Client: The target is a response regulator transcription factor from Streptomyces.

Target sequence: MIALLGNDRGISIVGDTPSVATAQRMTSSLRPNIILRSEHSLSQQTIELAEKLAEQSKESNPIHLIVLLSSLNDLDIELLRIDRCIVLDRHMSSAELVAAIRVTAAGYLPVRSDLAGSLARASVRLKGVSGAVGQQVLNLTKRERRVFELMIQGLSNPEIAAALNVAESTVKSHVQGILNKLDLRDRIQAVIYAYEAGLVQQSLQLETQRSPAPC

Starting minibinder: MILIRVEAGEGFELSDSLRRAVRFGWLLIKAYANMDDGDDDDRRFALMARAFRRRMRAAREAGDEEVYYFLRYQFAILIRIFRRRRRRRR

In silico complex, binder last:
């Protein structure tokens, strides 16, 4: 694993240690942007490390944690909620691991509310919508379209409320109205609907421009 | 633990296809993980699985290995969330 990673251009292994405490101390001197941890099953130490790295990343250069587990059946849902943390199957190929490292370094992993704030400032237009799919979207009011655009970017109702400077209860009403008008059962269907119709392409491009390079 | 440094800007740009796949998968996983486990969960999972499999097939046909592998990884996470919910129910 280590030797294969060292062969990839732009990937440097700057340290190796079995100790979480030592790895934490090494972050200031070695300046990694990714820590790779392999274990059989998810440990409390790993959760604590993920939380500390997420907190540290608020103040300085972000550090992402990649956890390799022997079985994804042991994946703790709580780990998915920690910023800058991903979990991979330990049995993945070297090519899969390298791809994950490259995506992680480019900053496209799940991030916390800062990503939601960036999306709130971005203008999302319903471009390229046509045919029967597009007709249903045209029945949305201007406010409903704005809420829908934020909804299909994955923002929660509190996040949408903050972005639009309105009460959360107002957002709930708009979301339900949108789902009813589009004949969609829930937020999952709304995201799939929008993606299949090509409605999210501009959001994606705008999000990559707001990658954390200037922070 | 392995500490890694990746140098940004060394021709390290993601294609539009990969950017779309990354955003699609994480948006679905985030939305699903934050929803309450309910009666319609099997239907939601089937819908998401179909969407993932379609995109994985398209990536394989286009020869886009990075997109395929990353979608497969995201799909594995989705499956794990679903299976854990089913075990916790009844």
């Amino acid at each position: 694993m280590i030797a294969l990673l060292g062969n990839d251009r732009g990937i440097s292994i700057v340290g190796d240690t079995p100790s979480v405490a030592t790895a934490q101390r090494m972050t200031s001197s070695l300046r990694p942007n990714i820590i790779l941890r392999s274990e059989h099953s998810l440990s409390q130490q790993t959760i604590e490390l993920a939380e500390k790295l997420a907190e540290q990343s608020k103040e300085s250069n972000p550090i992402h944690l990649i956890v390799l587990l022997s079985s994804l059946n042991d994946l703790d849902i709580e780990l998915l909620r920690i910023d800058r943390c991903i979990v991979l199957d330990r049995h993945m190929s070297s090519a899969e691991l390298v791809a994950a490292i490259r995506v992680t370094a480019a900053g496209y992993l799940p991030v916390r509310s800062d990503l939601a704030g960036s999306l709130a400032r971005a203008s999302v237009r319903l471009k390229g919508v046509s045919g029967a799919v597009g007709q249903q979207v045209l029945n949305l009011t201007k406010r409903e379209r704005r809420v829908f655009e934020l909804m299909i970017q994955g923002l929660s109702n509190p996040e949408i409320a903050a972005a639009l400077n309105v009460a959360e209860s107002t957002v709930k009403s708009h979301v339900q109205g949108i789902l009813n008008k589009l004949d969609l059962r829930d937020r999952i269907q709304a995201v799939i609907y929008a993606y299949e119709a090509g409605l999210v392409q501009q959001s994606l491009q705008l999000e990559t421009q707001r990658s954390p390079a200037p922070c | 633990m392995i500490l890694i440094r990746v140098e940004a800007g060394e021709g390290f740009e993601l294609s539009d296809s990969l950017r779309r796949a990354v955003r699609f998968g994480w948006l679905l996983i985030k939305a699903y993980a934050n929803m309450d486990d309910g009666d319609d969960d099997d239907r939601r999972f089937a819908l998401m699985a179909r969407a993932f499999r379609r995109r994985m097939r398209a990536a394989r046909e286009a020869g886009d290995e990075e997109v395929y592998y990353f979608l497969r990884y995201q799909f594995a996470i989705l499956i794990r969330i679903f299976r854990r919910r089913r075990r916790r129910r009844r």

Consultant: Every structure and outcome here is a computational prediction about the interface, not a measurement.

Client: Do Met1Lys, Arg5Glu and Gly11Ser together make a better or a worse binder?

Consultant: A worse one, by prediction. In the binder's first strand, Met1 nestles against target Val20, Ala23 and Ile35, and Arg5 lies against target Val14, while loop residue Gly11 only grazes the target. The mutant cannot be placed reliably. Putting a charge into Met1's greasy site may be costly, but no substitution is tested alone. The starting design remains the baseline.

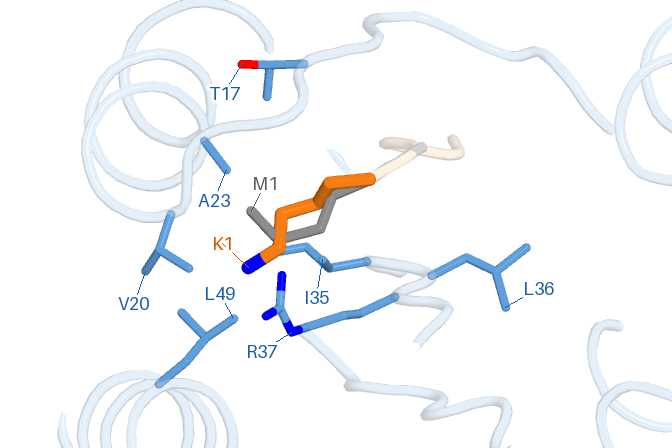
Met1Lys near target Val20, Ala23 and Ile35, with the old side chain gray, the new one orange and target residues blue. Dashes in these pictures mark polar contacts in a single prediction; some don't hold up in repeat predictions, and the text doesn't count them.

Client: Is the binder worse than the baseline after Leu14Val, Lys30Arg and Arg55Thr?

Consultant: No, it is predicted to bind about the same. Loop position 14 moves from target Tyr108 to Ala106, and position 30, in the first helix, swaps its salt bridge from target Glu159 to Asp83. In the second helix, Thr55 loses arginine's bridge to target Glu196 and most of its contact with Tyr195. None is kept.

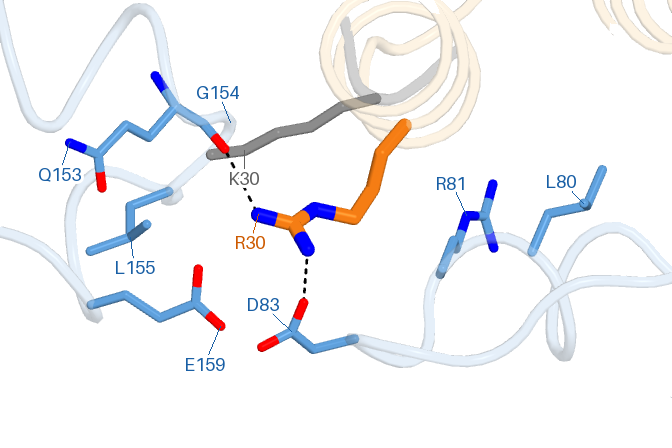
Lys30Arg with target Asp83 and Glu159.

Client: Tell me what Ile2Leu, Tyr69Phe and Arg72Glu do to affinity.

Consultant: They leave predicted affinity about level. Leu2 keeps the strand's contacts and adds target Asp16. In the third helix, Phe69 stays against target Glu96 and adds Met92, while Glu72 gives up arginine's salt bridge to Glu96. Gains may offset losses, and the baseline stands.

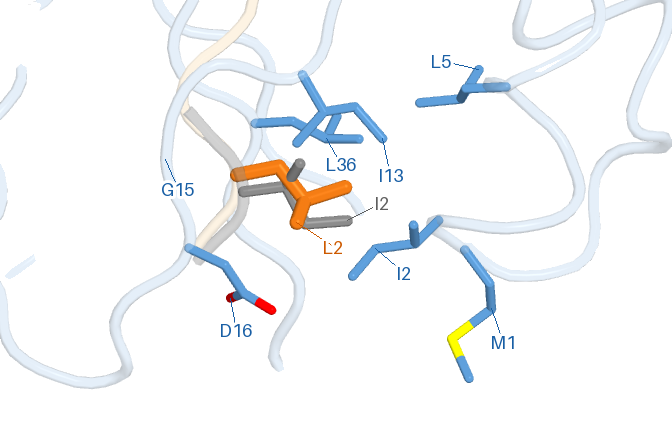
Ile2Leu with target Ile2, Ile13, Asp16 and Leu36.

Client: If we make Arg23Glu, Leu28Arg and Lys30Arg, do we lose affinity?

Consultant: Yes, predicted affinity falls, so we discard them. In the baseline's first helix, Arg23 rests on target Leu204, Leu28 on Val191 and Ile192, and Lys30 pairs with Glu159. No dependable complex emerges for the mutant. Arginine probably suits Leu28's hydrophobic patch poorly, though the blame cannot be assigned.

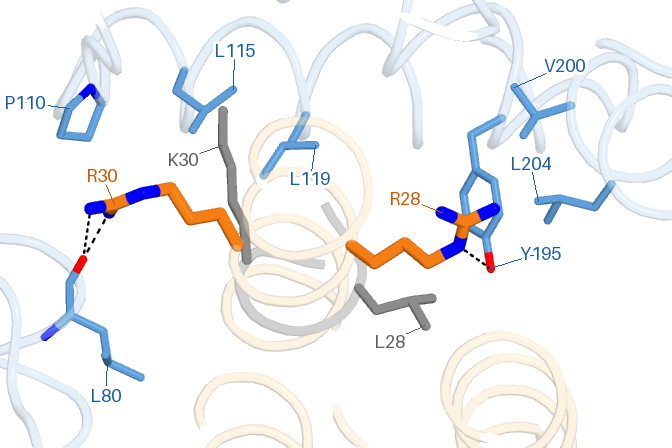
Lys30Arg and Leu28Arg with target Pro110, Leu115, Tyr195 and Val200.

Client: Could Ala31Thr boost binding?

Consultant: Yes, it is predicted to. Ala31, in the first helix, only brushes target Ile188, whereas threonine packs against Arg187, Ile188 and Val191. Its slightly larger, branched side chain seems to fill spare room. This mutant becomes the baseline.

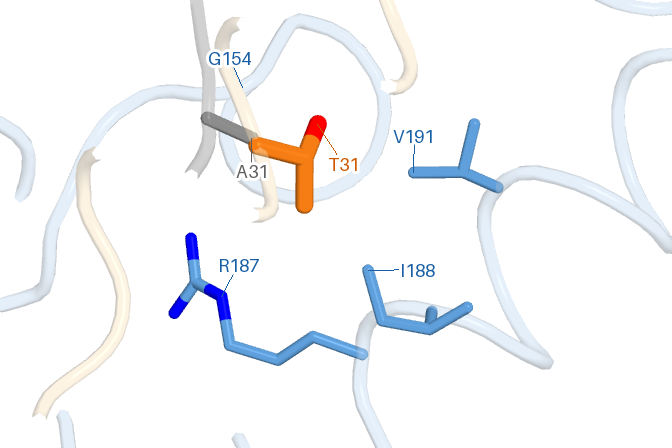
Ala31Thr with target Arg187, Ile188 and Val191.

Client: How would you assess Arg20Lys, Asn34Val and Glu66Ile: better or worse?

Consultant: Worse, in the prediction. Position 20 makes only glancing contact either way. Val34, in the first helix, stays against target Ser156 but lacks asparagine's hydrogen bond to the Gly154 backbone. Ile66, in the third, stays against target Ala99 but loses glutamate's salt bridge to Arg102. These polar losses may add up, and we keep the baseline.

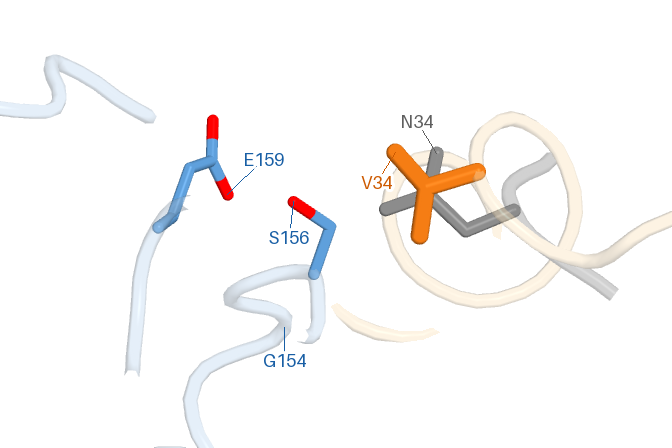
Asn34Val with target Gly154, Ser156 and Glu159.

Client: Does Ala76Arg leave us with a worse binder?

Consultant: No, predicted binding is comparable. Neither side chain at this third-helix position holds a lasting target contact, so the added charge finds no partner. It is not adopted.

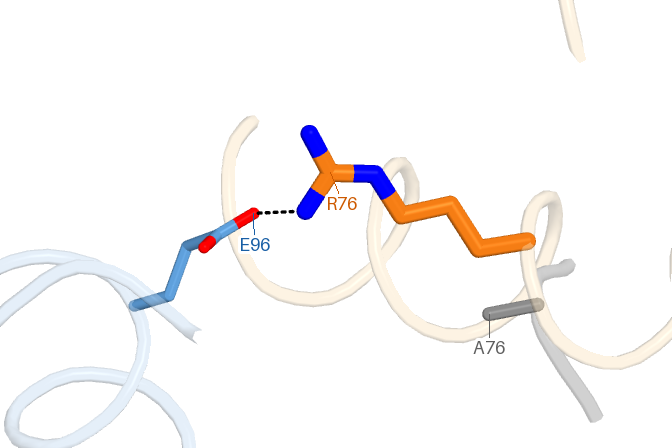
Ala76Arg with target Glu96.

Client: What does Arg72Ser do to affinity?

Consultant: It lowers predicted affinity, so Arg72 stays. Serine is short and uncharged, and the salt bridge to target Glu96 disappears. Yet the mutant containing Arg72Glu also lost that bridge and held level. Its other substitutions may have compensated, or the bridge may be only part of the explanation.

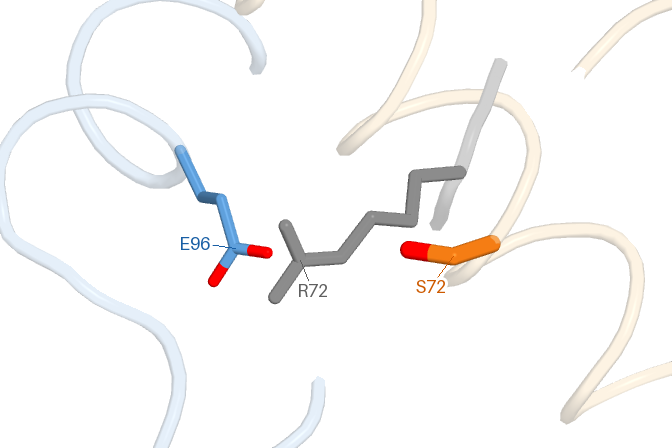
Arg72Ser with target Glu96.

Client: Do we lose affinity with Val6Ala?

Consultant: No, the prediction is that affinity holds. This strand position stops touching target Ala105 but retains its backbone hydrogen bond to Asn33, which alanine makes equally well. Binder Arg80 also gains contacts around target Asn73. The baseline is unchanged.

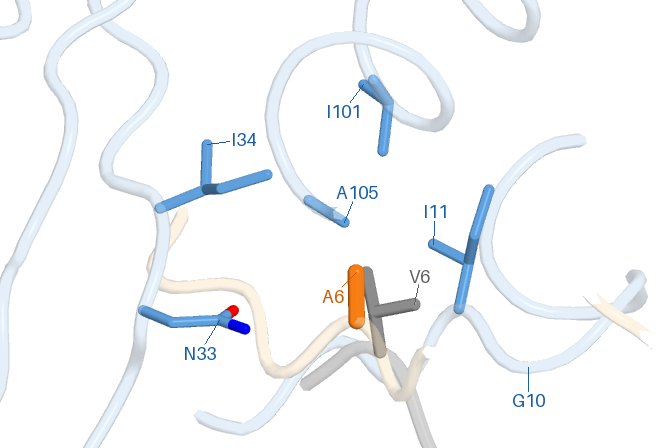
Val6Ala with target Asn33 and Ala105.

Client: Could Arg19Gln strengthen binding?

Consultant: No, predicted binding stays level. Arg19, in the first helix, lies against target Tyr108, while the shorter glutamine finds no steady partner. That contact appears dispensable, but with no gain we leave Arg19 in place.

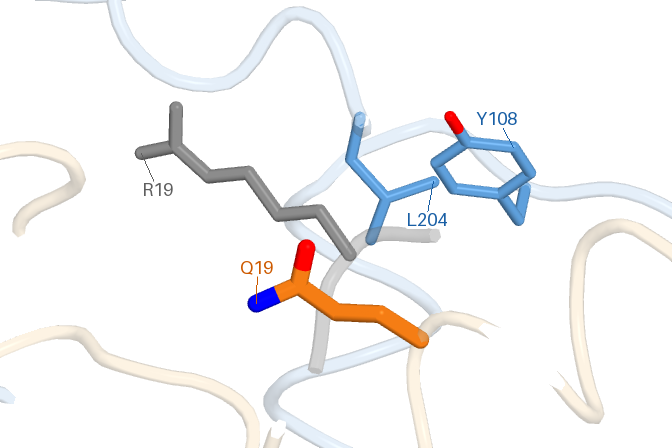
Arg19Gln with target Tyr108 and Leu204.

Client: Would you judge the binder better or worse with Arg43Met?

Consultant: Neither; it is predicted to stay comparable. Arg43, in the second helix, pairs with target Asp186 but also sits against the like-charged Arg185. Methionine engages neither, so removing attraction and repulsion together may cancel out. We do not keep it.

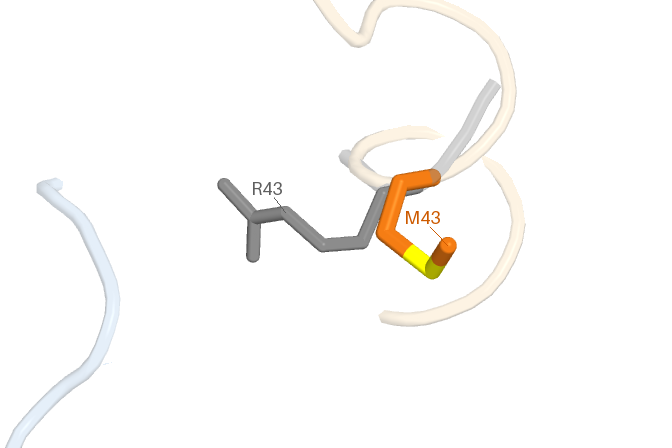
Arg43Met, with the old binder laid onto the new pose and no target residue close enough to draw.

Client: Is the Arg55Phe mutant worse than the baseline?

Consultant: No, its modelled binding is about the same. Arginine already leans on target Tyr195, with no salt bridge in this baseline, and the aromatic ring simply takes over that contact. Arg55 remains.

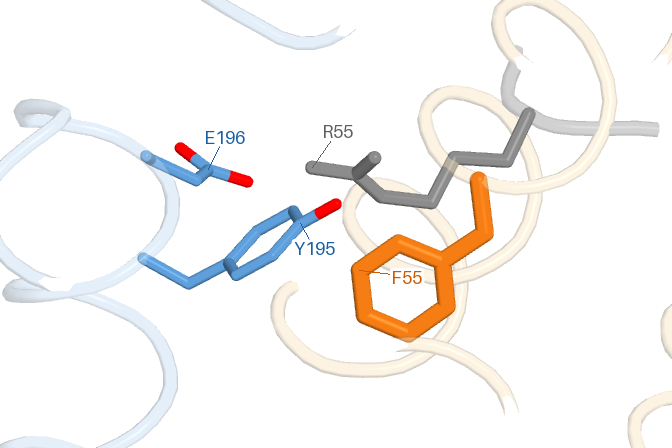
Arg55Phe with target Tyr195 and Glu196.

Client: Tell me what Leu27Ala does to affinity.

Consultant: It raises predicted affinity greatly. Leu27, in the first helix, touches target Gln153 and Val200. Alanine keeps only Gln153, while binder Lys30 gains a hydrogen bond to the backbone of target Val111. Perhaps leucine crowds the site and trimming it lets the helix settle, though the contacts alone do not explain so large a gain. This is the new baseline.

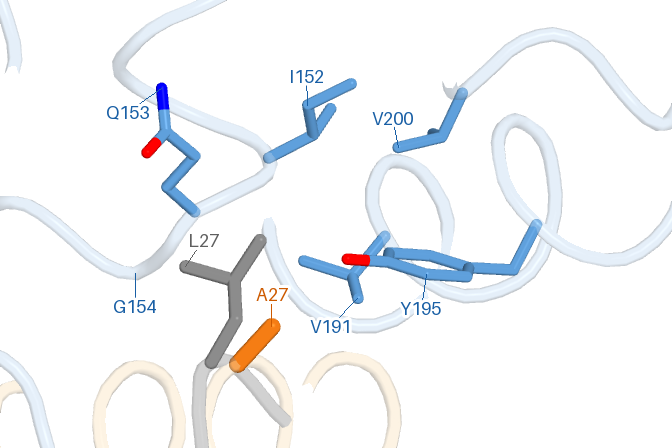
Leu27Ala with target Gln153 and Val200.

Client: If we make Asn34Ile, Met48Trp and Arg84His, does affinity drop?

Consultant: Yes, predicted affinity falls sharply, and we drop all three. In the baseline, Asn34 hydrogen-bonds to target Gly154, Met48 in the second helix rests on target Ile188, and Arg84 in the third pairs with target Glu78. The mutant has no trustworthy binding pose. Lost polar contacts or tryptophan's bulk could be responsible.

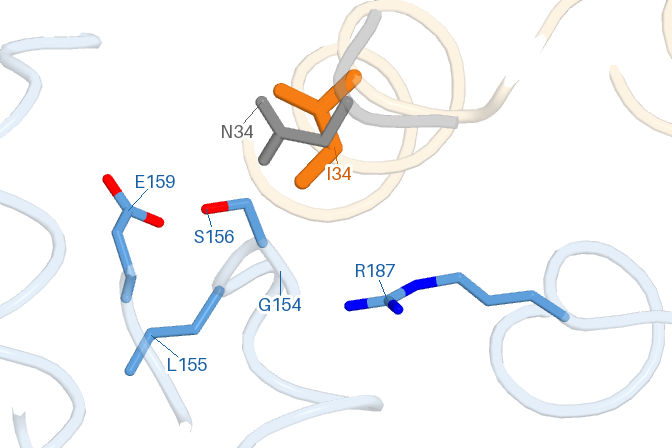
Asn34Ile with target Gly154, Ser156 and Arg187.

Client: Could Ile4Val improve binding?

Consultant: No, it is expected to stay level. Valine, another branched residue suited to strands, preserves the backbone hydrogen bonds with target Asn33 and Ile34 and the packing against Ile34 and Leu36. The baseline keeps Ile4.

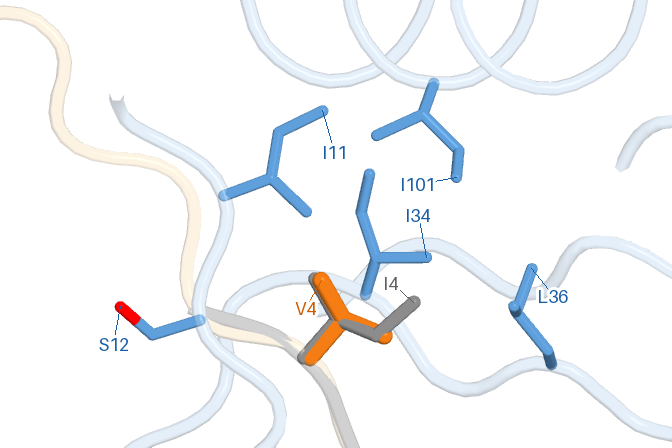
Ile4Val with target Ile34 and Leu36.

Client: Do Arg20Trp, Ala27Val and Phe70Tyr give a better or a worse binder?

Consultant: A far worse one, by prediction, so none is kept. In the baseline, Arg20 touches target Gln202, Ala27 meets Gln153, and Phe70 in the third helix sits on Ala100 and Val103. The mutant's placement is unreliable. Valine may restore crowding at position 27, but the bulky tryptophan or a hydroxyl on a nonpolar patch could also matter.

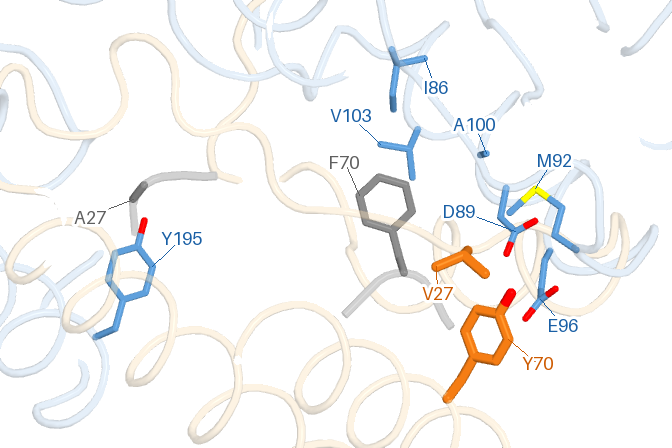
Ala27Val and Phe70Tyr, with the mutant laid onto the earlier design's pose, near target Ala100, Val103 and Tyr195.

Client: Is the binder worse after Glu10His, Lys30Arg and Arg80Leu?

Consultant: No, it is predicted to bind better, and all three are kept. Loop position 10 has no stable contact either way. Arg30 trades lysine's bonds with target Glu159 and Val111 for hydrogen bonds to the Leu109 and Gln153 backbones, and packs against Pro110 and Leu115. Leu80, in the third helix, loses a salt bridge to target Asp76 but stays against Leu72 and Ile77 and adds Asn73. Both chemistries seem apt, but neither earns sole credit, and Lys30Arg appeared earlier in mutants that did not improve.

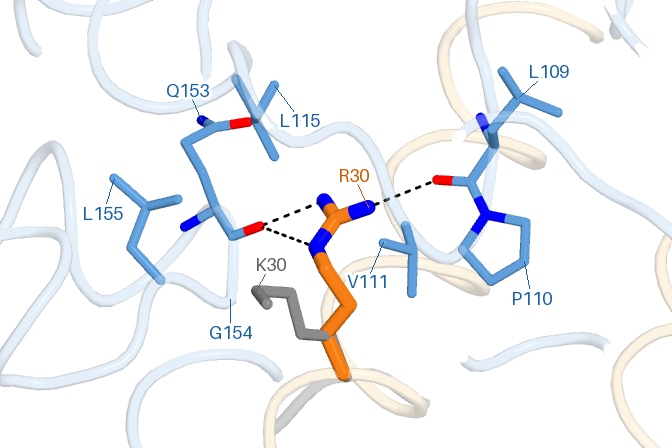
Lys30Arg with target Leu109, Pro110, Leu115 and Gln153.

Client: Which design is best overall?

Consultant: That one, carrying Glu10His, Leu27Ala, Lys30Arg, Ala31Thr and Arg80Leu. It has a confidently modelled interface and is predicted to bind far better than the start.

Final sequence: MILIRVEAGHGFELSDSLRRAVRFGWALIRTYANMDDGDDDDRRFALMARAFRRRMRAAREAGDEEVYYFLRYQFAILILIFRRRRRRRR

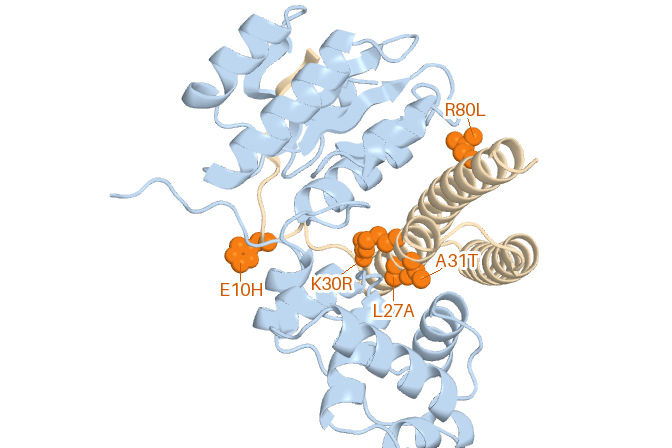
The whole final complex, target pale blue and binder pale orange, with side chains that differ from the start as orange spheres.

Client: What does this target want from a binder?

Consultant: The predictions favor an opening strand that pairs with the target's backbone, with hydrophobic side chains at binder positions 1 to 4. The clearest gains lie in the first helix: a small alanine at 27, facing target Gln153, and threonine at 31, against target Arg187 and Ile188. Nearby, the best design has nonpolar Leu28 on target Val191 and Ile192, and Arg30 donating hydrogen bonds to the target's backbone.

In the third helix, the predictions favor keeping Arg72 opposite target Glu96, and the best design sets Phe70 and Leu80 on hydrophobic patches. Binder positions 6, 19, 43, 55 and 76 tolerate the replacements tried.

Avoid leucine's bulk at 27 and serine at 72. More tentatively, since these changes only come in groups, avoid charges at 1 and 28, extra bulk at 48 and 70, and nonpolar replacements for Asn34.